# Side-chain replacements in a minibinder against an archaeal TIGR00725 family protein

The target is a TIGR00725 family protein from Archaea, possibly a single domain of it.

Target sequence: MKIAVCGSSAITDKKTAKKAFEIGKEIAKNDILLLTGAGTGYPYEAAKGTFSNNGKVMGISPAKDEEKHINTYRFPKDVFTEIEYTGLKIPARNFPLVKEADAIIIISGQTGTLNEFTIAFHYQKPIGILKGSGGVTEILDKIADICNKNNEKDNIVYSEDPKELIQLVMNKLNQ

Starting minibinder, 75 residues: NRVDSMSRDDLIRELQAVVARHGPKGATAEDLEDSAEAADEAGEDEQSGKYQYMAKLLKENGGMTAAQLLARLQQ

Computed backbone of the complex, before any changes:
């Protein structure tokens, strides 16, 4: 079971960063492989939570190799048990990130996170939204309502609580 | 617009930082465009603009690297 954590690359709220870390911790506790885009922000906080709790973290990097990952993107290398260097750049890297995942978690975010939401929505993958995290999460319910053609919105779960959010996503995956 | 210009001293300083990070054969305009995208996503708007400006200059000067432009400016 693989869950991608998507969200803002810039942290603007300490409480949300703490919840992102707790989401990562819950992922590790449930023996789930965490996927991220290998960058910074709330997904990186989740990666820290998973890695520090002996979980596995795979980064799907936009860079073609380690040198570009570190020097061009200035992305971290710690907290990843493995990094895949796609060379696809942003935003093209978002597609294989979401496609590899069985479900995604969304924490705040802007256009890149919205892109990842629409990919998962299209493929009818479970989507867990951290309520109160800001960014595009404030409007994803309205987007889902407008775009709902084949019951895609039935795959979306919401919680402000990290543990509950992971349980709701896992419940969708077991249906 | 944040892309229009940099002073000569600021440009040399930014190119020196880029060359220090990438080494004497980097960075390309493509590298700096990718750096600008990453900086923009991280909320580093001013730095993103500087990367975009430098990438534009590299393209306008025949696709040279940051190291090559820096050397030209210091002649």
């Amino acid at each position: 079971m693989k869950i991608a954590v998507c969200g803002s690359s810039a942290i603007t709220d300490k409480k949300t960063a703490k919840k992102a870390f707790e989401i990562g911790k819950e992922i590790a506790k449930n023996d789930i492989l965490l996927l991220t885009g290998a960058g910074t922000g709330y997904p990186y906080e989740a990666a820290k939570g998973t890695f520090s709790n002996n979980g596995k973290v795979m980064g799907i990097s936009p860079a073609k190799d380690e040198e570009k990952h570190i020097n061009t993107y200035r992305f971290p290398k710690d907290v990843f048990t493995e990094i895949e260097y796609t060379g696809l750049k942003i935003p093209a890297r978002n597609f294989p990130l979401v496609k590899e995942a069985d479900a995604i978690i969304i924490i705040s975010g802007q256009t890149g996170t919205l892109n990842e939401f629409t990919i998962a929505f299209h493929y009818q993958k479970p989507i867990g939204i951290l309520k109160g995290s800001g960014g595009v999460t404030e409007i994803l319910d309205k987007i889902a309502d407008i775009c709902n053609k084949n019951n895609e919105k039935d795959n979306i779960v919401y919680s402000e609580d990290p543990k509950e959010l992971i349980q709701l996503v896992m419940n969708k995956l077991n249906q | 617009n944040r892309v229009d210009s940099m002073s000569r001293d600021d440009l040399i300083r930014e190119l020196q930082a880029v060359v220090a990070r990438h080494g004497p054969k980097g960075a390309t305009a493509e590298d700096l465009e990718d750096s600008a995208e990453a900086a923009d996503e991280a909320g580093e708007d001013e730095q993103s603009g500087k990367y975009q400006y430098m990438a534009k200059l590299l393209k306008e000067n025949g696709g040279m690297t940051a190291a090559q432009l820096l050397a030209r400016l210091q002649q």

The site comprises a helical stretch of the target that includes Lys68, Asn71, Thr72 and Tyr73, together with loops bearing Arg74, Lys89 and Ile90. All structures and outcomes here come from computational prediction rather than measurement, and real binding may differ.

Each variant is compared with the parent sequence, meaning the best design up to that point. Below, target residues are always identified as such, and all others belong to the binder.

(1) Glu37Pro and Glu41Asp replace two helix 2 residues resting against target Ile90, and Tyr51Asn replaces a helix 3 residue that grazes target Arg74. The variant is predicted to diminish binding sharply and has no reliable placement on the target. Proline may disrupt helix 2, although its effect is not isolated.

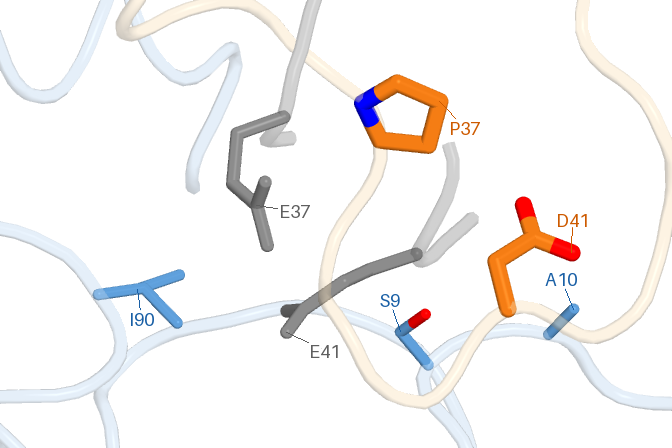
Glu41Asp and Glu37Pro near target Ser9, Ala10 and Ile90, with old side chains in gray, new ones in orange and target residues in blue. Only one of the repeated predictions is pictured each time, with dashes for its possible hydrogen bonds; the description keeps to bonds found in a majority of the models.

(2) Arg21Glu is combined with Glu41Lys and Tyr51Gln. Arg21, in helix 1, hydrogen-bonds to the backbone of target Asn71 and lies against target Arg74 despite their like charges. Predicted binding is greatly diminished. The modelled complex is too uncertain to show which replacement is responsible.

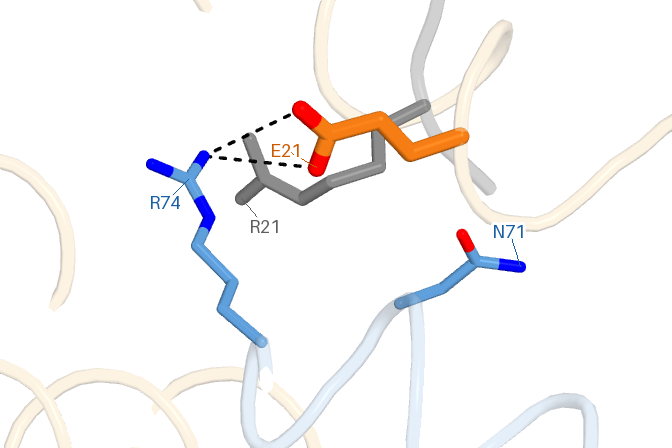
Arg21Glu beside target Asn71 and Arg74.

(3) Arg21Val and Tyr51Arg change both residues that touch target Arg74. The pair is predicted to diminish binding severely, leaving no dependable arrangement. Valine cannot form a side-chain hydrogen bond, and Arg51 may repel the target arginine.

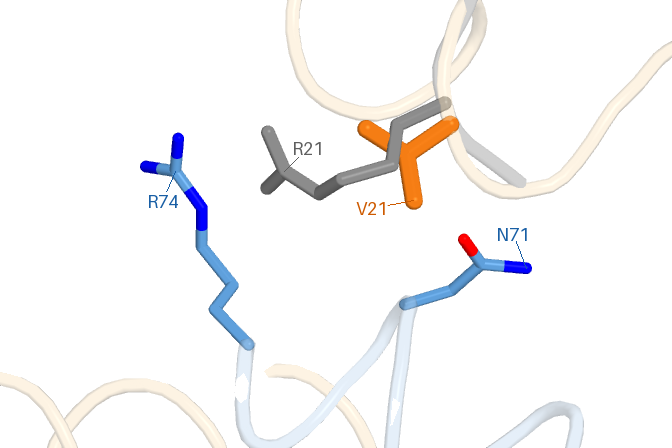
Arg21Val overlaid on the parent pose, with target Asn71 and Arg74.

(4) Asp34Ser and Ala38Pro alter two helix 2 residues touching target Tyr73; Asp34 also forms a salt bridge with target Lys89. Binding is expected to diminish greatly. The binder's position becomes uncertain, plausibly because proline interrupts the helix's backbone hydrogen bonds.

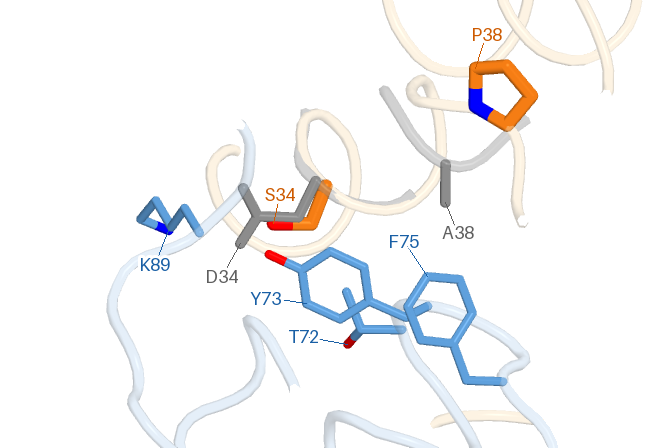
Asp34Ser and Ala38Pro overlaid on the parent pose, with target Thr72, Tyr73, Phe75 and Lys89.

(5) Asp34Ile and Glu41Met replace the acid paired with target Lys89 and an acid lying against target Ile90. Together they are predicted to boost binding, and the variant becomes the parent sequence. Ile34 gives up the salt bridge but sits against target Thr72 and Tyr73. Met41 maintains contact with target Ile90, which Glu37 largely loses. Asp31 gains a hydrogen bond to target Thr72, and Tyr51 one to target Arg74. Nonpolar side chains probably suit these aromatic and aliphatic surfaces better than carboxylates, which are costly to remove from water.

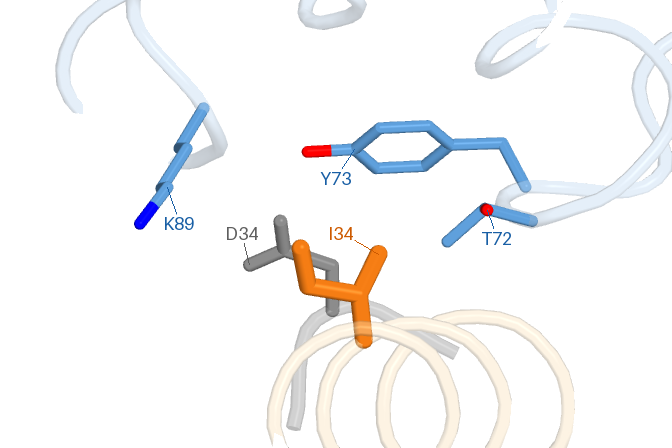
Asp34Ile with target Thr72, Tyr73 and Lys89.

(6) Asp31Tyr and Met41Gln come next. Asp31, in helix 2, pairs with target Lys68 and bonds to target Thr72, while Met41 meets target Ile90. These replacements are predicted to diminish binding markedly, and no clear binding mode emerges. Loss of the charge pair may contribute.

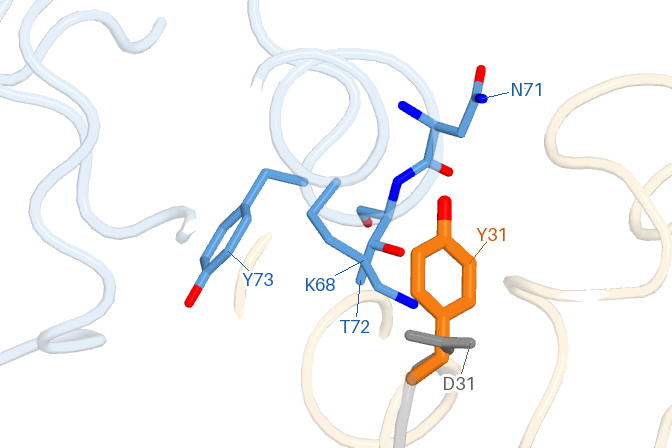
Asp31Tyr overlaid on the parent pose, with target Lys68, Asn71, Thr72 and Tyr73.

(7) Arg21Glu, Glu30Asp and Met41Ser affect contacts with target Asn71 and Arg74, a salt bridge to target Lys89, and packing against target Ile90, respectively. Modelled binding diminishes steeply. Glu21 gains a salt bridge with target Arg74, and Ser41 a backbone hydrogen bond with target Ala10. These apparently cannot offset the lost contacts with target Lys89 and Ile90, or Asp31's lost bond to target Thr72.

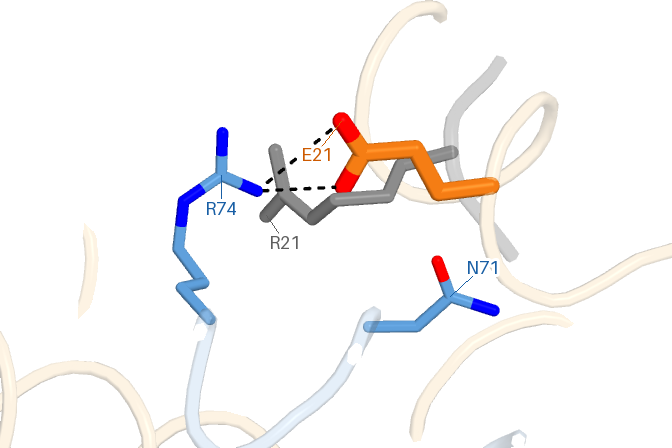
Arg21Glu with target Asn71 and Arg74.

(8) His22Leu accompanies Glu30Asp and Ile34Thr. His22, in helix 1, hydrogen-bonds to the backbone of target Asn71 and touches target Thr72. The set is predicted to diminish binding greatly, with no trustworthy docking geometry. Leucine lacks histidine's hydrogen-bonding groups, and the shorter Asp30 may again fall short of target Lys89.

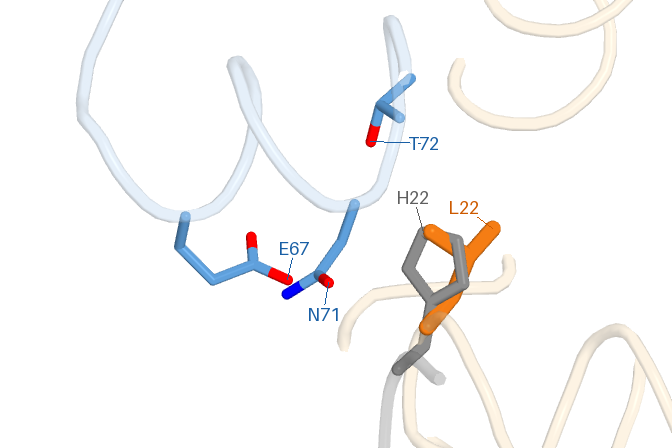
His22Leu near target Glu67, Asn71 and Thr72.

(9) Asp31Met, Glu37Gln and Ala38Lys change helix 2 where it pairs with target Lys68, brushes target Ile90 and meets target Tyr73. Expected binding is much diminished, and the interface is unresolved. Removing two acids and adding a lysine probably suits this positively charged site poorly.

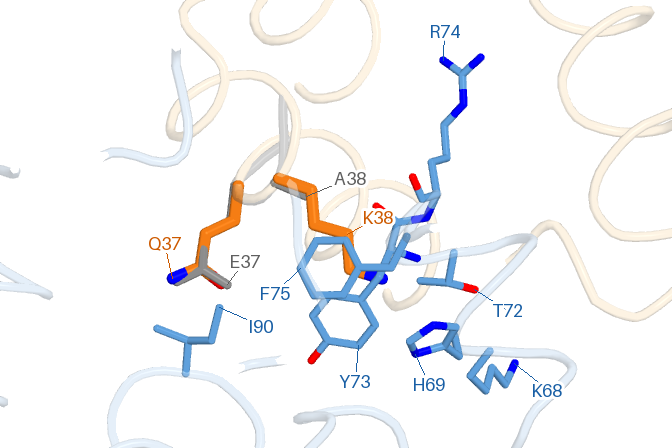
Ala38Lys and Glu37Gln overlaid on the parent pose, with target residues including Tyr73, Arg74 and Ile90.

(10) Asp31Thr and Ala38Ile replace the partner of target Lys68 and the small residue beside target Tyr73. This combination is predicted to diminish binding strongly. No reliable complex results, perhaps because the salt bridge is removed or isoleucine crowds the interface.

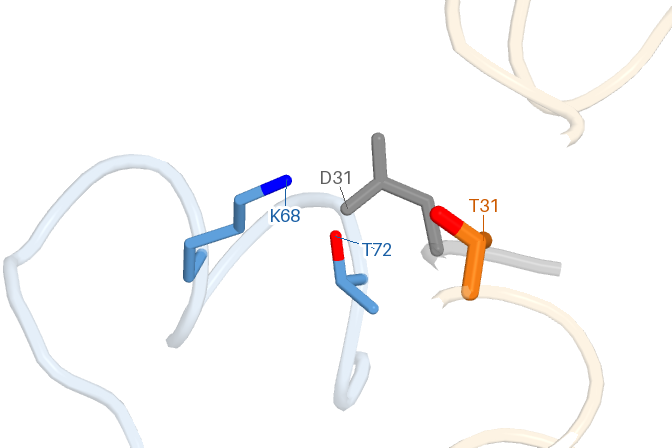
Asp31Thr with target Lys68 and Thr72.

(11) His22Val replaces a residue bonded to target Asn71, while Ile34Asp and Met41Glu restore the starting acids beside target Tyr73 and Ile90. Binding is predicted to diminish. Asp34 regains its salt bridge, but Val22 touches target Asn71 without a hydrogen bond, and positions 22, 31 and 34 all lose contact with target Thr72. Those contacts seem to matter more than the recovered charge pair.

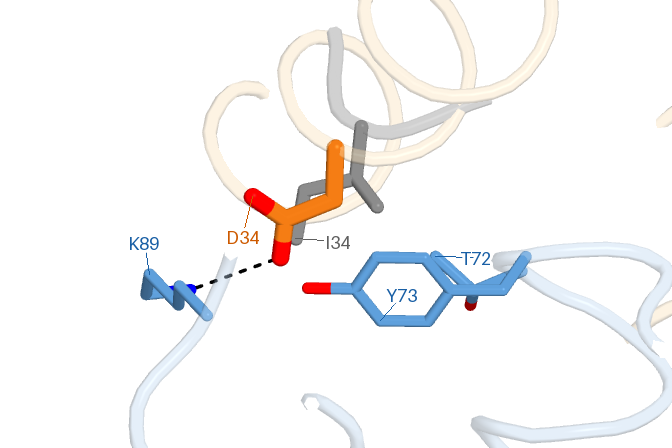
Ile34Asp with target Thr72, Tyr73 and Lys89.

(12) Arg21Ser and Tyr51Gln shorten the two side chains contacting target Arg74. They are predicted to diminish binding substantially. Ser21 retains only a backbone hydrogen bond to target Asn71, Gln51 makes no consistent contact, and Asp31 disengages from target Thr72. The smaller residues probably cover too little of the site.

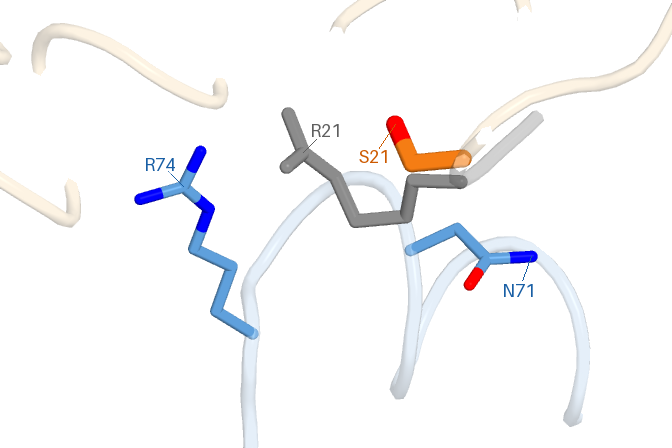
Arg21Ser near target Asn71 and Arg74.

(13) Arg21Tyr, Ile34Met and Glu37Phe alter residues next to target Asn71, Tyr73 and Ile90, respectively. Computed binding diminishes sharply. The binder cannot be placed with confidence, so contacts offer no explanation.

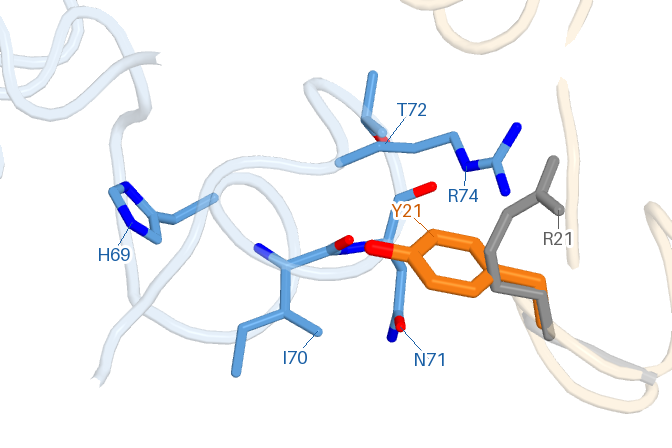
Arg21Tyr overlaid on the parent pose, with target residues including Ile70, Asn71 and Arg74.

(14) Lys25Asp, in a loop, and Asp45His, in helix 3, replace residues with no stable target contact, while Ser35Thr replaces a helix 2 residue bonded to the backbone of target Thr72. The variant is predicted to boost binding and becomes the parent sequence. Thr35 preserves the hydrogen bond and also touches target Arg74. Its extra methyl group is a plausible cause, although the other replacements may contribute.

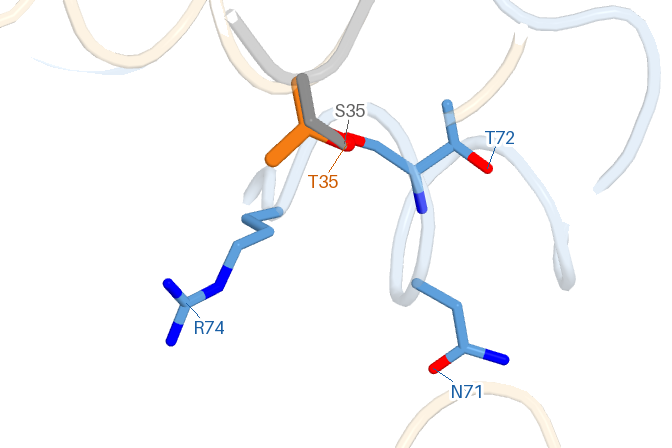
Ser35Thr with target Asn71, Thr72 and Arg74.

(15) Arg21Tyr, Glu37Gln and Ala38Gln change neighbours of target Asn71, Ile90 and Tyr73, respectively. Predicted binding is greatly diminished. Tyr21 still touches target Asn71 but loses the hydrogen bond and the contact with target Arg74. Gln38 stays against target Tyr73, while Met41 leaves target Ile90, possibly because added bulk at position 38 displaces the helix.

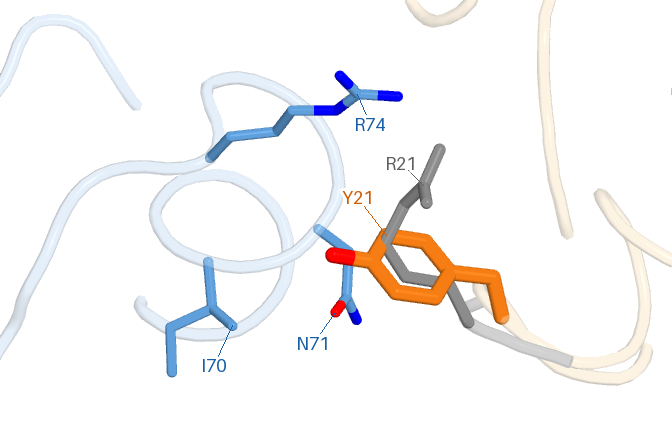
Arg21Tyr with target Ile70, Asn71 and Arg74.

(16) Asp10Glu and Ala17Glu change helix 1 residues without persistent target contacts, and Tyr51Trp replaces a residue hydrogen-bonded to target Arg74. The three are predicted to boost binding and are carried into the parent sequence. Glu17 forms a salt bridge with target Arg74, Trp51 lies against it, and Glu10 remains off the interface. Arg21 now bonds to the backbone of target Ile70, while Ala38 loses contact with target Tyr73. An acid and a broad aromatic ring probably complement the target arginine's flat, positive end.

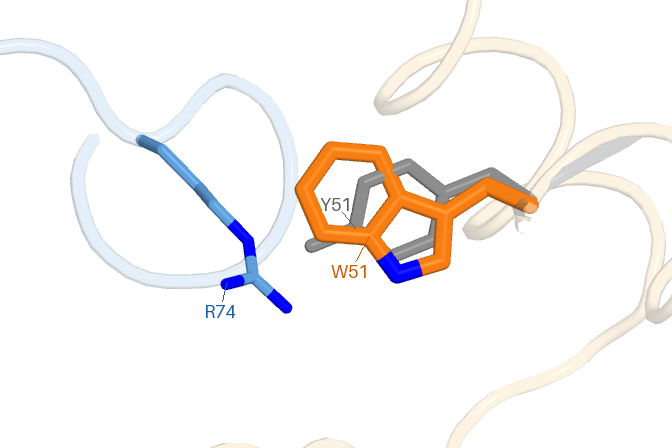
Tyr51Trp beside target Arg74.

(17) Glu17Leu and Trp51Tyr replace those two partners of target Arg74, and Glu37Asp shortens a marginal contact with target Ile90. Binding is predicted to diminish greatly. Tyr51 recovers its hydrogen bond, but neither Leu17 nor Asp37 engages the target, and Arg21 loses its bond to target Ile70. This suggests that the Glu17 and Trp51 combination matters, without separating their roles.

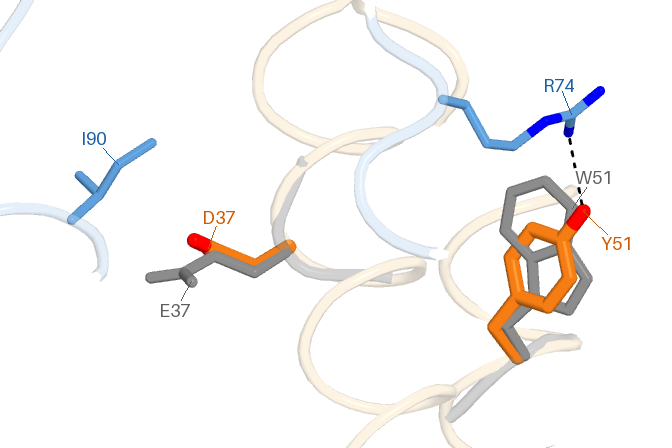
Trp51Tyr and Glu37Asp with target Arg74 and Ile90.

(18) Asp31Leu and Met41Val replace partners of target Lys68 and Ile90, and Ala42Arg enlarges a helix 2 residue that skims target Ser9, Ala10 and Thr40. The variant is predicted to diminish binding severely and has no well-defined interface. A missing salt bridge, reduced reach at position 41 and crowding by arginine could each contribute.

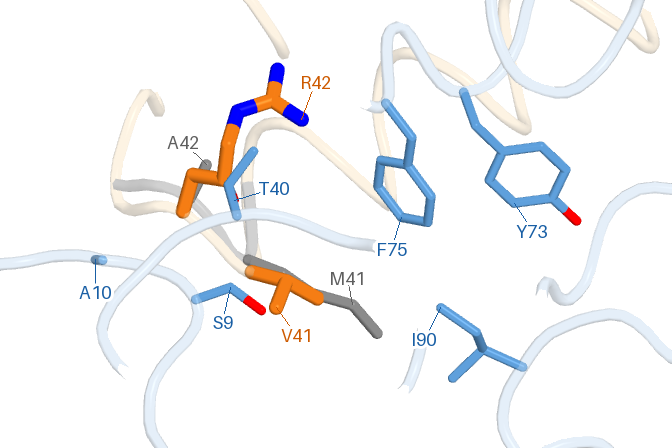
Ala42Arg and Met41Val overlaid on the parent pose, with target residues including Ser9, Ala10, Thr40 and Ile90.

The best design is variant 16, which has a confidently modelled interface and is predicted to bind far better than the starting minibinder. It carries Asp10Glu, Ala17Glu, Lys25Asp, Asp34Ile, Ser35Thr, Glu41Met, Asp45His and Tyr51Trp.

Final sequence: NRVDSMSRDELIRELQEVVARHGPDGATAEDLEITAEAADMAGEHEQSGKWQYMAKLLKENGGMTAAQLLARLQQ

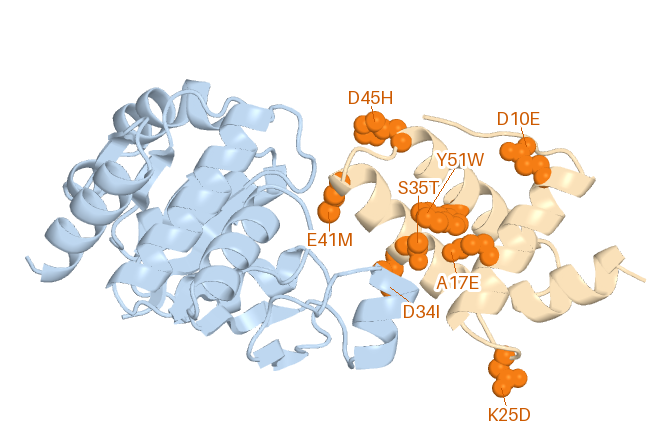
The final complex, with the target in pale blue, the binder in pale orange and side chains that differ from the start as orange spheres.

Because every variant combines replacements, preferences at single positions are inferences. The predictions favor acids facing the target's positive residues: Glu17 for target Arg74, Glu30 for target Lys89, and Asp31 for target Lys68, with a further bond to target Thr72. They favor nonpolar side chains along helix 2, with Ile34 against target Thr72 and Tyr73 and Met41 against target Ile90. Arg21, His22 and Thr35 supply hydrogen bonds to the target backbone from Ile70 to Thr72, and the large ring of Trp51 joins Arg21 and Thr35 around target Arg74.

The predictions disfavor proline in helix 2, larger residues at position 38, a shorter acid at position 30, and polar or short replacements for Met41. Every variant replacing Arg21, His22 or Asp31 is also predicted to diminish binding, so all three appear worth keeping, even though Arg21 sits beside a like charge.